A nanobody against the HigA antitoxin

Our target is a HigA family addiction module antitoxin from Pseudomonadota: MTSLQVPVHPGEILKHEFLDELGLSAGRLARHIHVPRTRIERLVKEETSMTVDTATRLSKAFGTSVEFWINL

Our starting binder is this nanobody: QVKLQESGGGLVQPGESLTLSCAVSVRDATPGIMGWYRQAPGKQREMVASIIYTGLTVYLDSVKGRFTVSRDNTKNTVKLQMNSLKPEDTAIYYCNALVFSTSYPRRYWGQGTQVTVSS

Folding the sequences together gives this model.
Amino acid sequence: MTSLQVPVHPGEILKHEFLDELGLSAGRLARHIHVPRTRIERLVKEETSMTVDTATRLSKAFGTSVEFWINL
Amino acid sequence: QVKLQESGGGLVQPGESLTLSCAVSVRDATPGIMGWYRQAPGKQREMVASIIYTGLTVYLDSVKGRFTVSRDNTKNTVKLQMNSLKPEDTAIYYCNALVFSTSYPRRYWGQGTQVTVSS
Repeated sequence: MTSLQVPVHPGEILKHEFLDELGLSAGRLARHIHVPRTRIERLVKEETSMTVDTATRLSKAFGTSVEFWINL
Repeated sequence: QVKLQESGGGLVQPGESLTLSCAVSVRDATPGIMGWYRQAPGKQREMVASIIYTGLTVYLDSVKGRFTVSRDNTKNTVKLQMNSLKPEDTAIYYCNALVFSTSYPRRYWGQGTQVTVSS
């Protein structure tokens, strides 16, 4: 449950800041972090939630904490 | 606060090379994406090259094979090696960083450095 406003789905971050801004495909990102393409596609469509596995892989790719992705 | 300090622009002739450099000063945060954008007079700003923390790169099609982006995660610097420069590469080049700190990631911009390619 969010505390006040519309929560930021982690798929929104990936879509806006990575795929759309850079012209980067979900497939290229998925290959880079070693997950199936469909996992990234469903996440950016907000059809699935962020999993611990995906959060771990994104945190390594961007040098962030796992908690950044999980606590959105 | 986040500061971006650019260097390396200048005036060169076609076919020559330049290296742009940008130091990103951050505290308790990581620039997850760093890169370079450019804007020529009368044109919209465009992404030229970007690189994420682990080295995945994305390039504008017209610069592929000529430009190389790299980053040093120890110093939080990003560099753009620009080879085989053409007059159409003339633009103000802006360093850019997407910084992951505590909440929504934020995008920061440098002041820009002029690159001019003329014969």

The site is largely helical. The target offers a hydrophobic patch of Phe18, Leu22, Leu24, Ala61, Phe62 and Phe68, along with acidic Glu17 and Glu21, basic Arg28 and polar His32. All three nanobody CDRs reach it, as does some framework. Residues are numbered sequentially along each chain, not by an antibody scheme.

Every structure here, and every verdict on binding, comes from computation rather than measurement. Each mutant is made from, and compared with, the best design so far, which we call the template.

1. The Thr57 to Glu substitution in CDR2 is predicted to be neutral for affinity. Either residue hydrogen-bonds to the target's Arg28 through its own backbone, which may be why the side chain matters little. We keep the template.

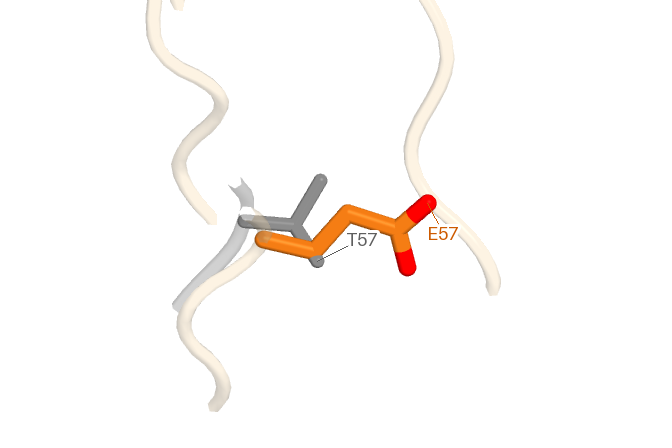
Thr57 to Glu, with the old side chain gray and the new one orange; target residues, blue in the close-ups, are too distant to appear here. Here and below, any dashes link polar atoms that lie close in one sampled model; the discussion ignores those that don't recur across predictions.

2. The mutant with Gly32 to Val in CDR1 and Ile52 to Leu in CDR2 is predicted to bind less avidly than the template. Valine reaches the target's Phe18, Phe62 and Thr64, where glycine only grazed Phe62. Leucine keeps Phe62 but loses Ala61. Crowding or the altered branching could be responsible, and we keep neither substitution.

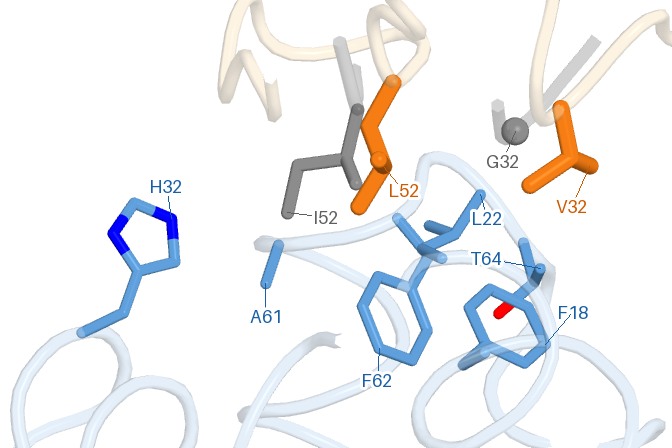
Gly32 to Val and Ile52 to Leu, with target Phe18, Ala61, Phe62 and Thr64.

3. Given Tyr104 to Leu in CDR3, predicted binding stays level. Tyrosine rests against the target's Val8, while leucine finds no lasting partner, so that contact seems dispensable. The template stands.

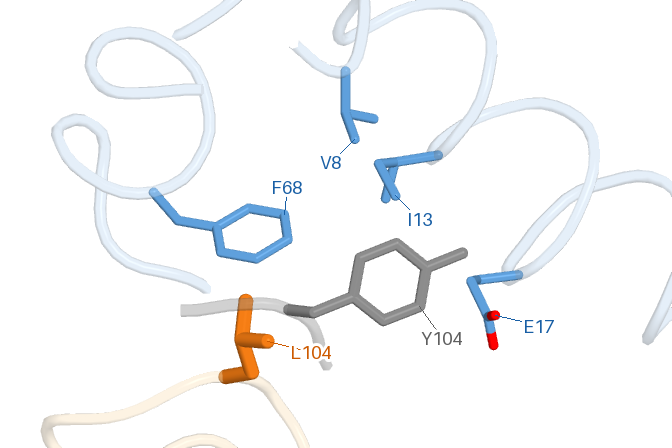
Tyr104 to Leu, with target Val8, Ile13, Glu17 and Phe68.

4. We alter CDR2 by Ile52 to Val and Tyr53 to Thr, and the modelled grip loosens. Valine still meets the target's Ala61 and Phe62. Threonine makes a backbone hydrogen bond with Ala61 but gives up the ring's packing on Phe62 and Gly63, a plausible cost. The binder's Arg107 also loses its salt bridge to target Glu17. We discard the pair.

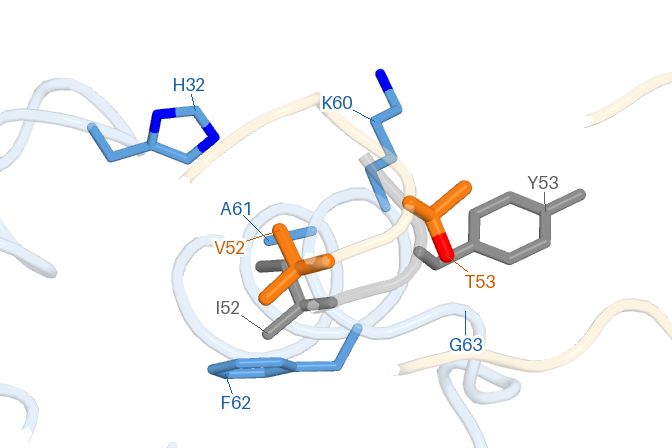
Ile52 to Val and Tyr53 to Thr, with target Ala61, Phe62 and Gly63.

5. The Tyr53 to Trp substitution leaves predicted affinity about the same. The larger ring still covers the target's Phe62 and Gly63, and a backbone bond to Ala61 appears, though contacts with Leu22 and Glu17 are lost elsewhere. Either aromatic seems to fit, and tyrosine stays.

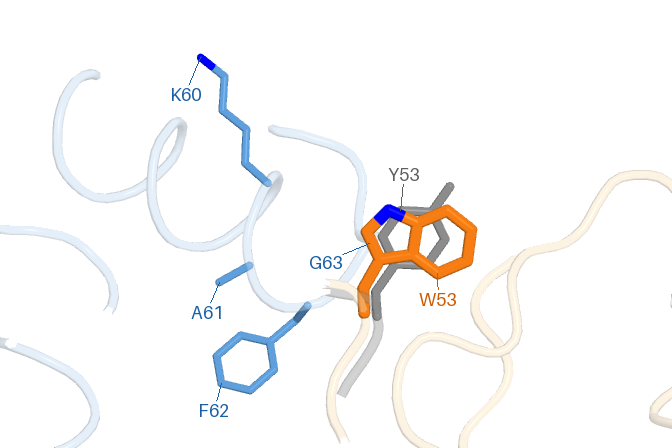
Tyr53 to Trp, with target Ala61, Phe62 and Gly63.

6. The mutant with Thr30 to Tyr in CDR1 and Leu98 to Tyr in CDR3 is expected to bind about as well as the template. Position 30 loses its hydrogen bond to the backbone of target Gly63. Position 98 trades packing on the target's Glu17 and Phe18 for a hydrogen bond to Glu17. Gains and losses may cancel, and neither substitution is retained.

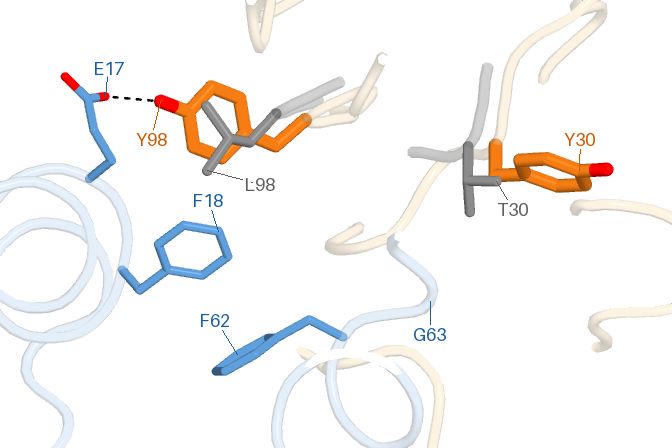
Thr30 to Tyr and Leu98 to Tyr, with target Glu17, Phe18 and Gly63.

7. With Arg107 to Tyr in CDR3, computed binding holds steady. The salt bridge to the target's Glu17 becomes a hydrogen bond to its backbone, and packing on Glu21 persists. Positive charge therefore looks optional here. The template is unchanged.

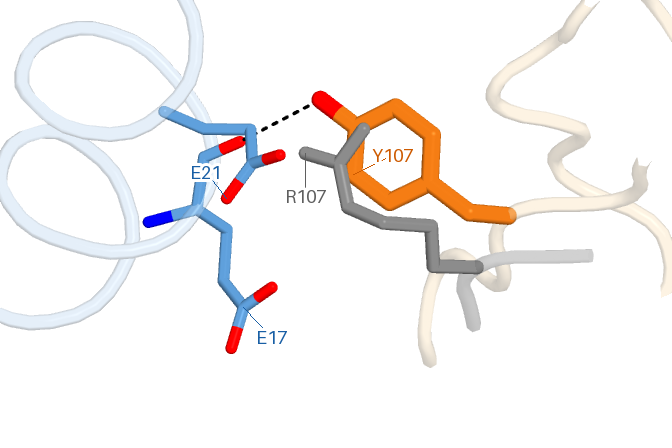
Arg107 to Tyr, with target Glu17 and Glu21.

8. We change Gly32 to Ala and, in CDR3, Pro105 to Arg, and the predicted grip stays as it was. Alanine settles against the target's Phe62. Arginine preserves proline's contacts with Ile13 and Phe68 and pairs with Glu17, while the binder's Arg107 shifts its salt bridge from Glu17 to Glu21. The added ion pair brings no evident benefit, and we keep the template.

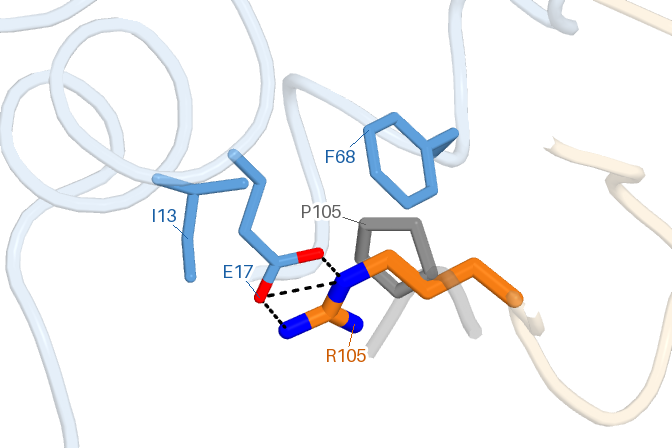
Pro105 to Arg, with target Ile13, Glu17 and Phe68.

9. Together, Thr54 to Asp in CDR2 and Tyr104 to Ser enhance predicted affinity. Aspartate keeps the hydrogen bond to the target's His32 and now lies against that ring too, retaining the backbone-to-backbone bond with Ala61 but losing a second bond there. Serine leaves target Val8 and only brushes Phe68. We cannot divide the credit, and the pair becomes our template.

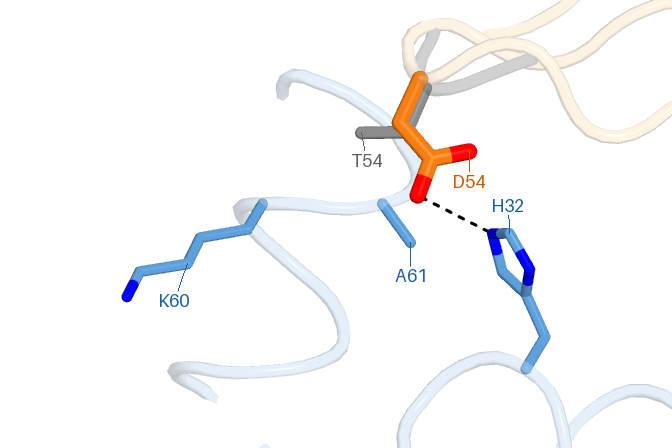
Thr54 to Asp, with target His32, Lys60 and Ala61.

10. The CDR2 mutant with Ser50 to Arg and Leu56 to Phe is predicted to bind less avidly. Arginine presses on the target's Leu22, which serine hardly reached, and phenylalanine adds Arg28 to leucine's partners, Leu24 and His32. However, the binder's Thr57 loses its backbone bond to Arg28, and its Phe100 moves off target Phe68. The extra bulk may displace the loops, and we drop both substitutions.

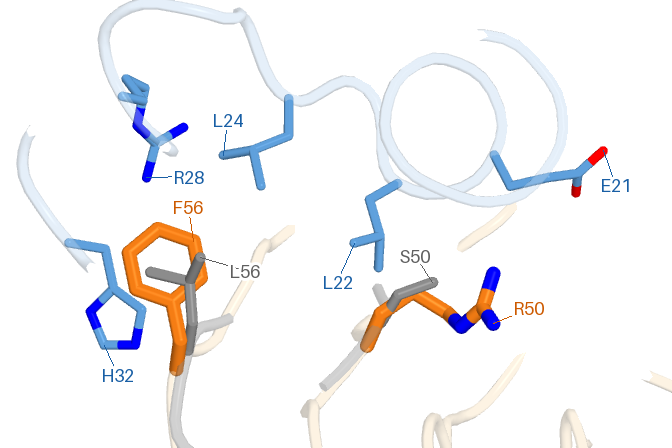
Ser50 to Arg and Leu56 to Phe, with target Leu22, Leu24, Arg28 and His32.

11. Given Tyr53 to Asn and Leu56 to Val, predicted binding drops sharply. The original side chains cover the target's Phe62 and Gly63, and Leu24 and His32, respectively. Shrinking both may remove too much packing, but the mutant has no reliable modelled position to inspect. The template stays.

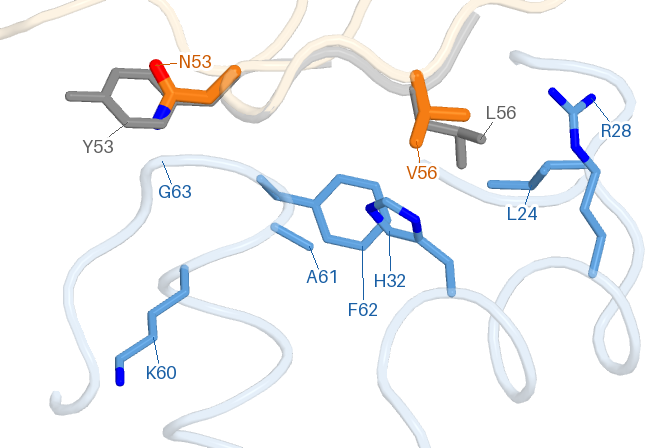
Tyr53 to Asn and Leu56 to Val, with target Leu24, His32, Phe62 and Gly63.

12. We alter CDR2 by Asp54 to Thr and Val58 to Arg, and the computed grip loosens greatly. Again the binder cannot be placed with confidence. Threonine was accommodated in the starting design, so suspicion falls on putting a long, charged arginine where valine meets the target's Leu24, though that substitution is not tested alone. Neither is kept.

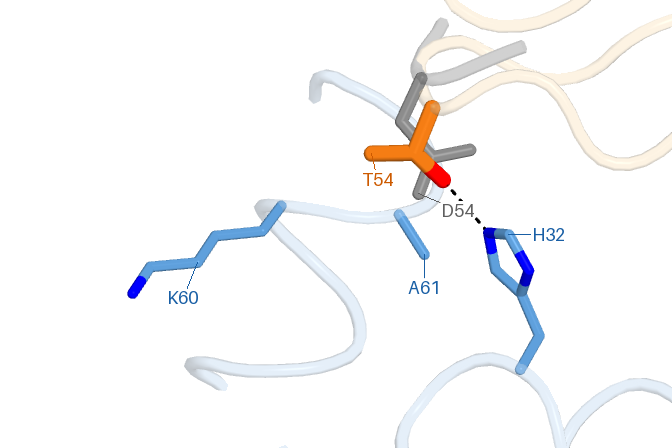
Asp54 to Thr, with target His32, Lys60 and Ala61.

13. Combining Tyr53 to Ile with Ser103 to Asp in CDR3 reduces predicted affinity. Isoleucine still contacts the target's Phe62 and Gly63, but binder positions 53 and 54 both lose their backbone bonds to Ala61. Aspartate finds no stable contact, where serine skimmed target Phe68 and Leu72. The lost backbone pairing is a possible cause, and the template stands.

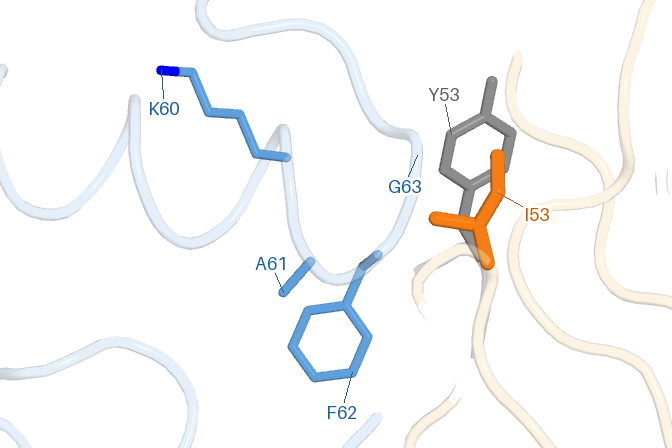
Tyr53 to Ile, with target Ala61, Phe62 and Gly63.

14. The mutant with Asp54 to Ser and Pro105 to Val is predicted to bind more avidly than the template. Serine holds the hydrogen bond to the target's His32 and restores the second bond to Ala61. Valine, like proline, sits on target Phe68, and the binder's Thr30 regains its bond to Gly63. Either substitution could be helping, and we carry both forward.

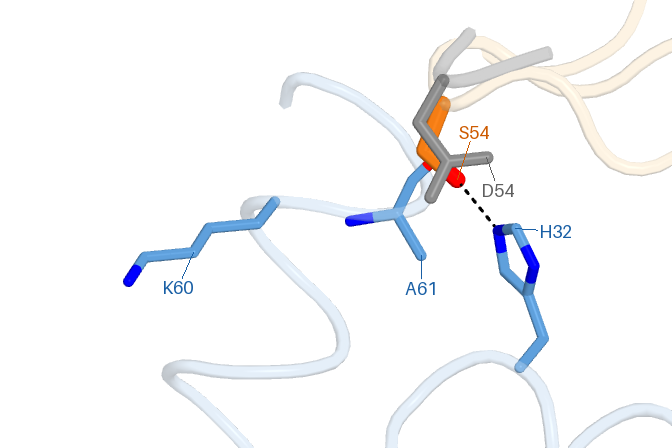
Asp54 to Ser, with target His32, Lys60 and Ala61.

15. With Leu56 to Asp and Thr57 to Trp, modelled binding falls. Aspartate forms a salt bridge with the target's Arg28 and a hydrogen bond to His32, but abandons Leu24. Tryptophan keeps the backbone bond to Arg28. Perhaps the polar gains cannot repay the lost hydrophobic contact and the cost of stripping water from a charge. We keep the template.

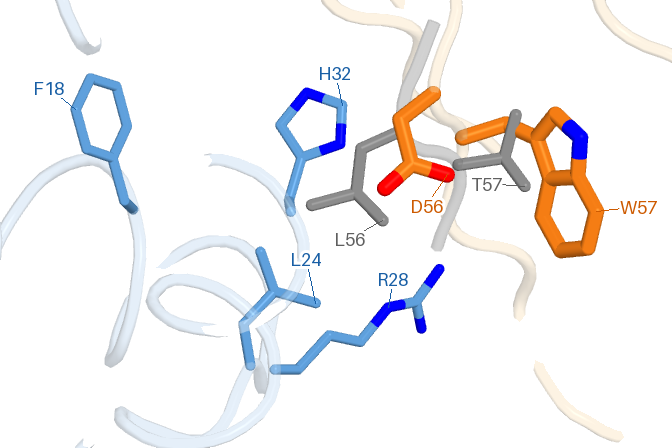
Leu56 to Asp and Thr57 to Trp, with target Leu24, Arg28 and His32.

16. We change Phe100 to Thr in CDR3, and the predicted grip tightens. Phenylalanine contacts the target's Phe62, Thr64, Phe68 and Trp69, while threonine retains only Thr64 and Phe68. The contacts do not explain the gain, though a smaller residue might let the loop seat more comfortably. This mutant becomes the template.

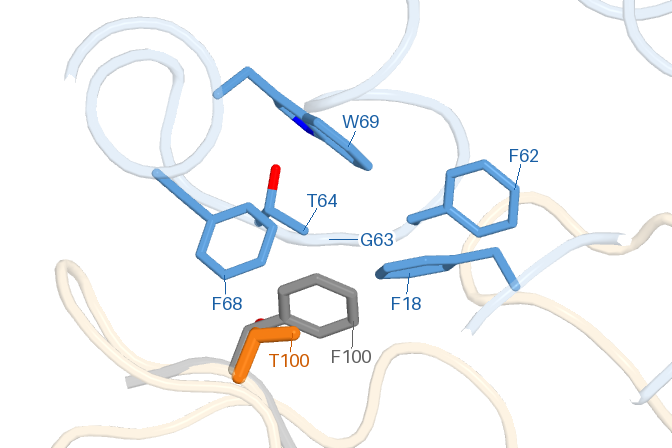
Phe100 to Thr, with target Phe62, Thr64, Phe68 and Trp69.

17. Pairing Ile33 to Val in CDR1 with Val105 to Lys lowers predicted affinity. Position 33 keeps the target's Leu22 but loses Phe18 and Phe62. Lysine gains a salt bridge to target Glu17 while leaving Phe18 and Phe68. Both substitutions uncover the aromatic patch, which probably outweighs the ion pair, and neither is kept.

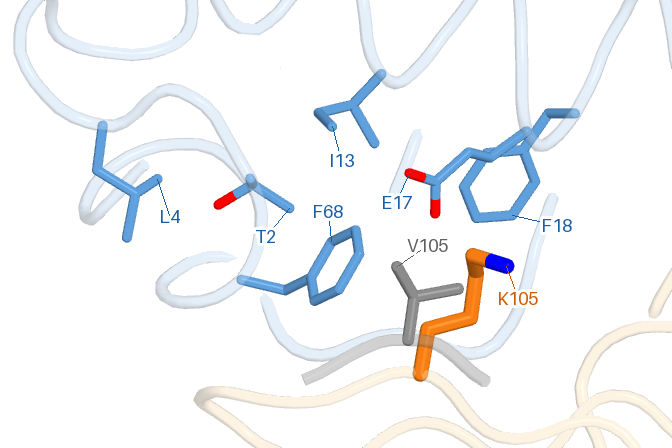
Val105 to Lys, with target Glu17, Phe18 and Phe68.

The best design is thus mutant 16, with Ser54, Thr100, Ser104 and Val105. It is predicted to bind far better than the starting nanobody, with a confidently modelled interface.

Its sequence is: QVKLQESGGGLVQPGESLTLSCAVSVRDATPGIMGWYRQAPGKQREMVASIIYSGLTVYLDSVKGRFTVSRDNTKNTVKLQMNSLKPEDTAIYYCNALVTSTSSVRRYWGQGTQVTVSS

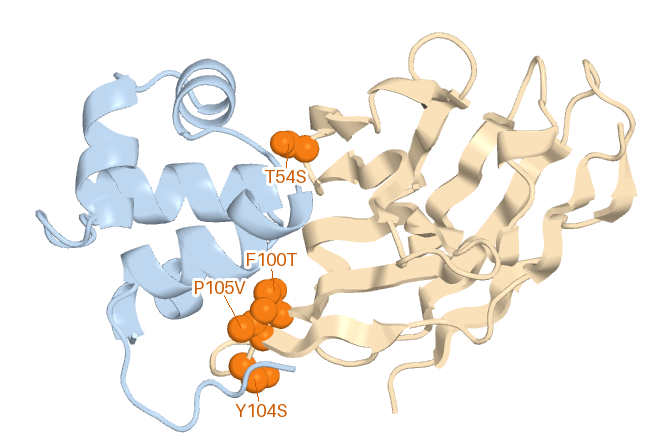
The final complex, with the target pale blue, the binder pale orange and the side chains that differ from the start as orange spheres.

So what does this target want? The predictions favor hydrophobic cover for its aromatic patch, supplied by the binder's Ile33, Ile52, Leu98 and Val105, with compact threonine preferred over phenylalanine at position 100. In CDR2, they favor an aromatic ring at 53, a small hydrogen-bonding residue at 54 facing target His32 and Ala61, and aliphatic side chains at 56 and 58 against target Leu24. Binder Thr30, Tyr37 and Thr57 add hydrogen bonds, while positions 57, 104 and 107 appear to tolerate change.

The predictions argue against giving up the ring at 53, replacing Leu56, putting arginine at 50 or 58, and trading hydrophobic packing for salt bridges. Those warnings come from paired substitutions, so the blame on any one position remains an inference.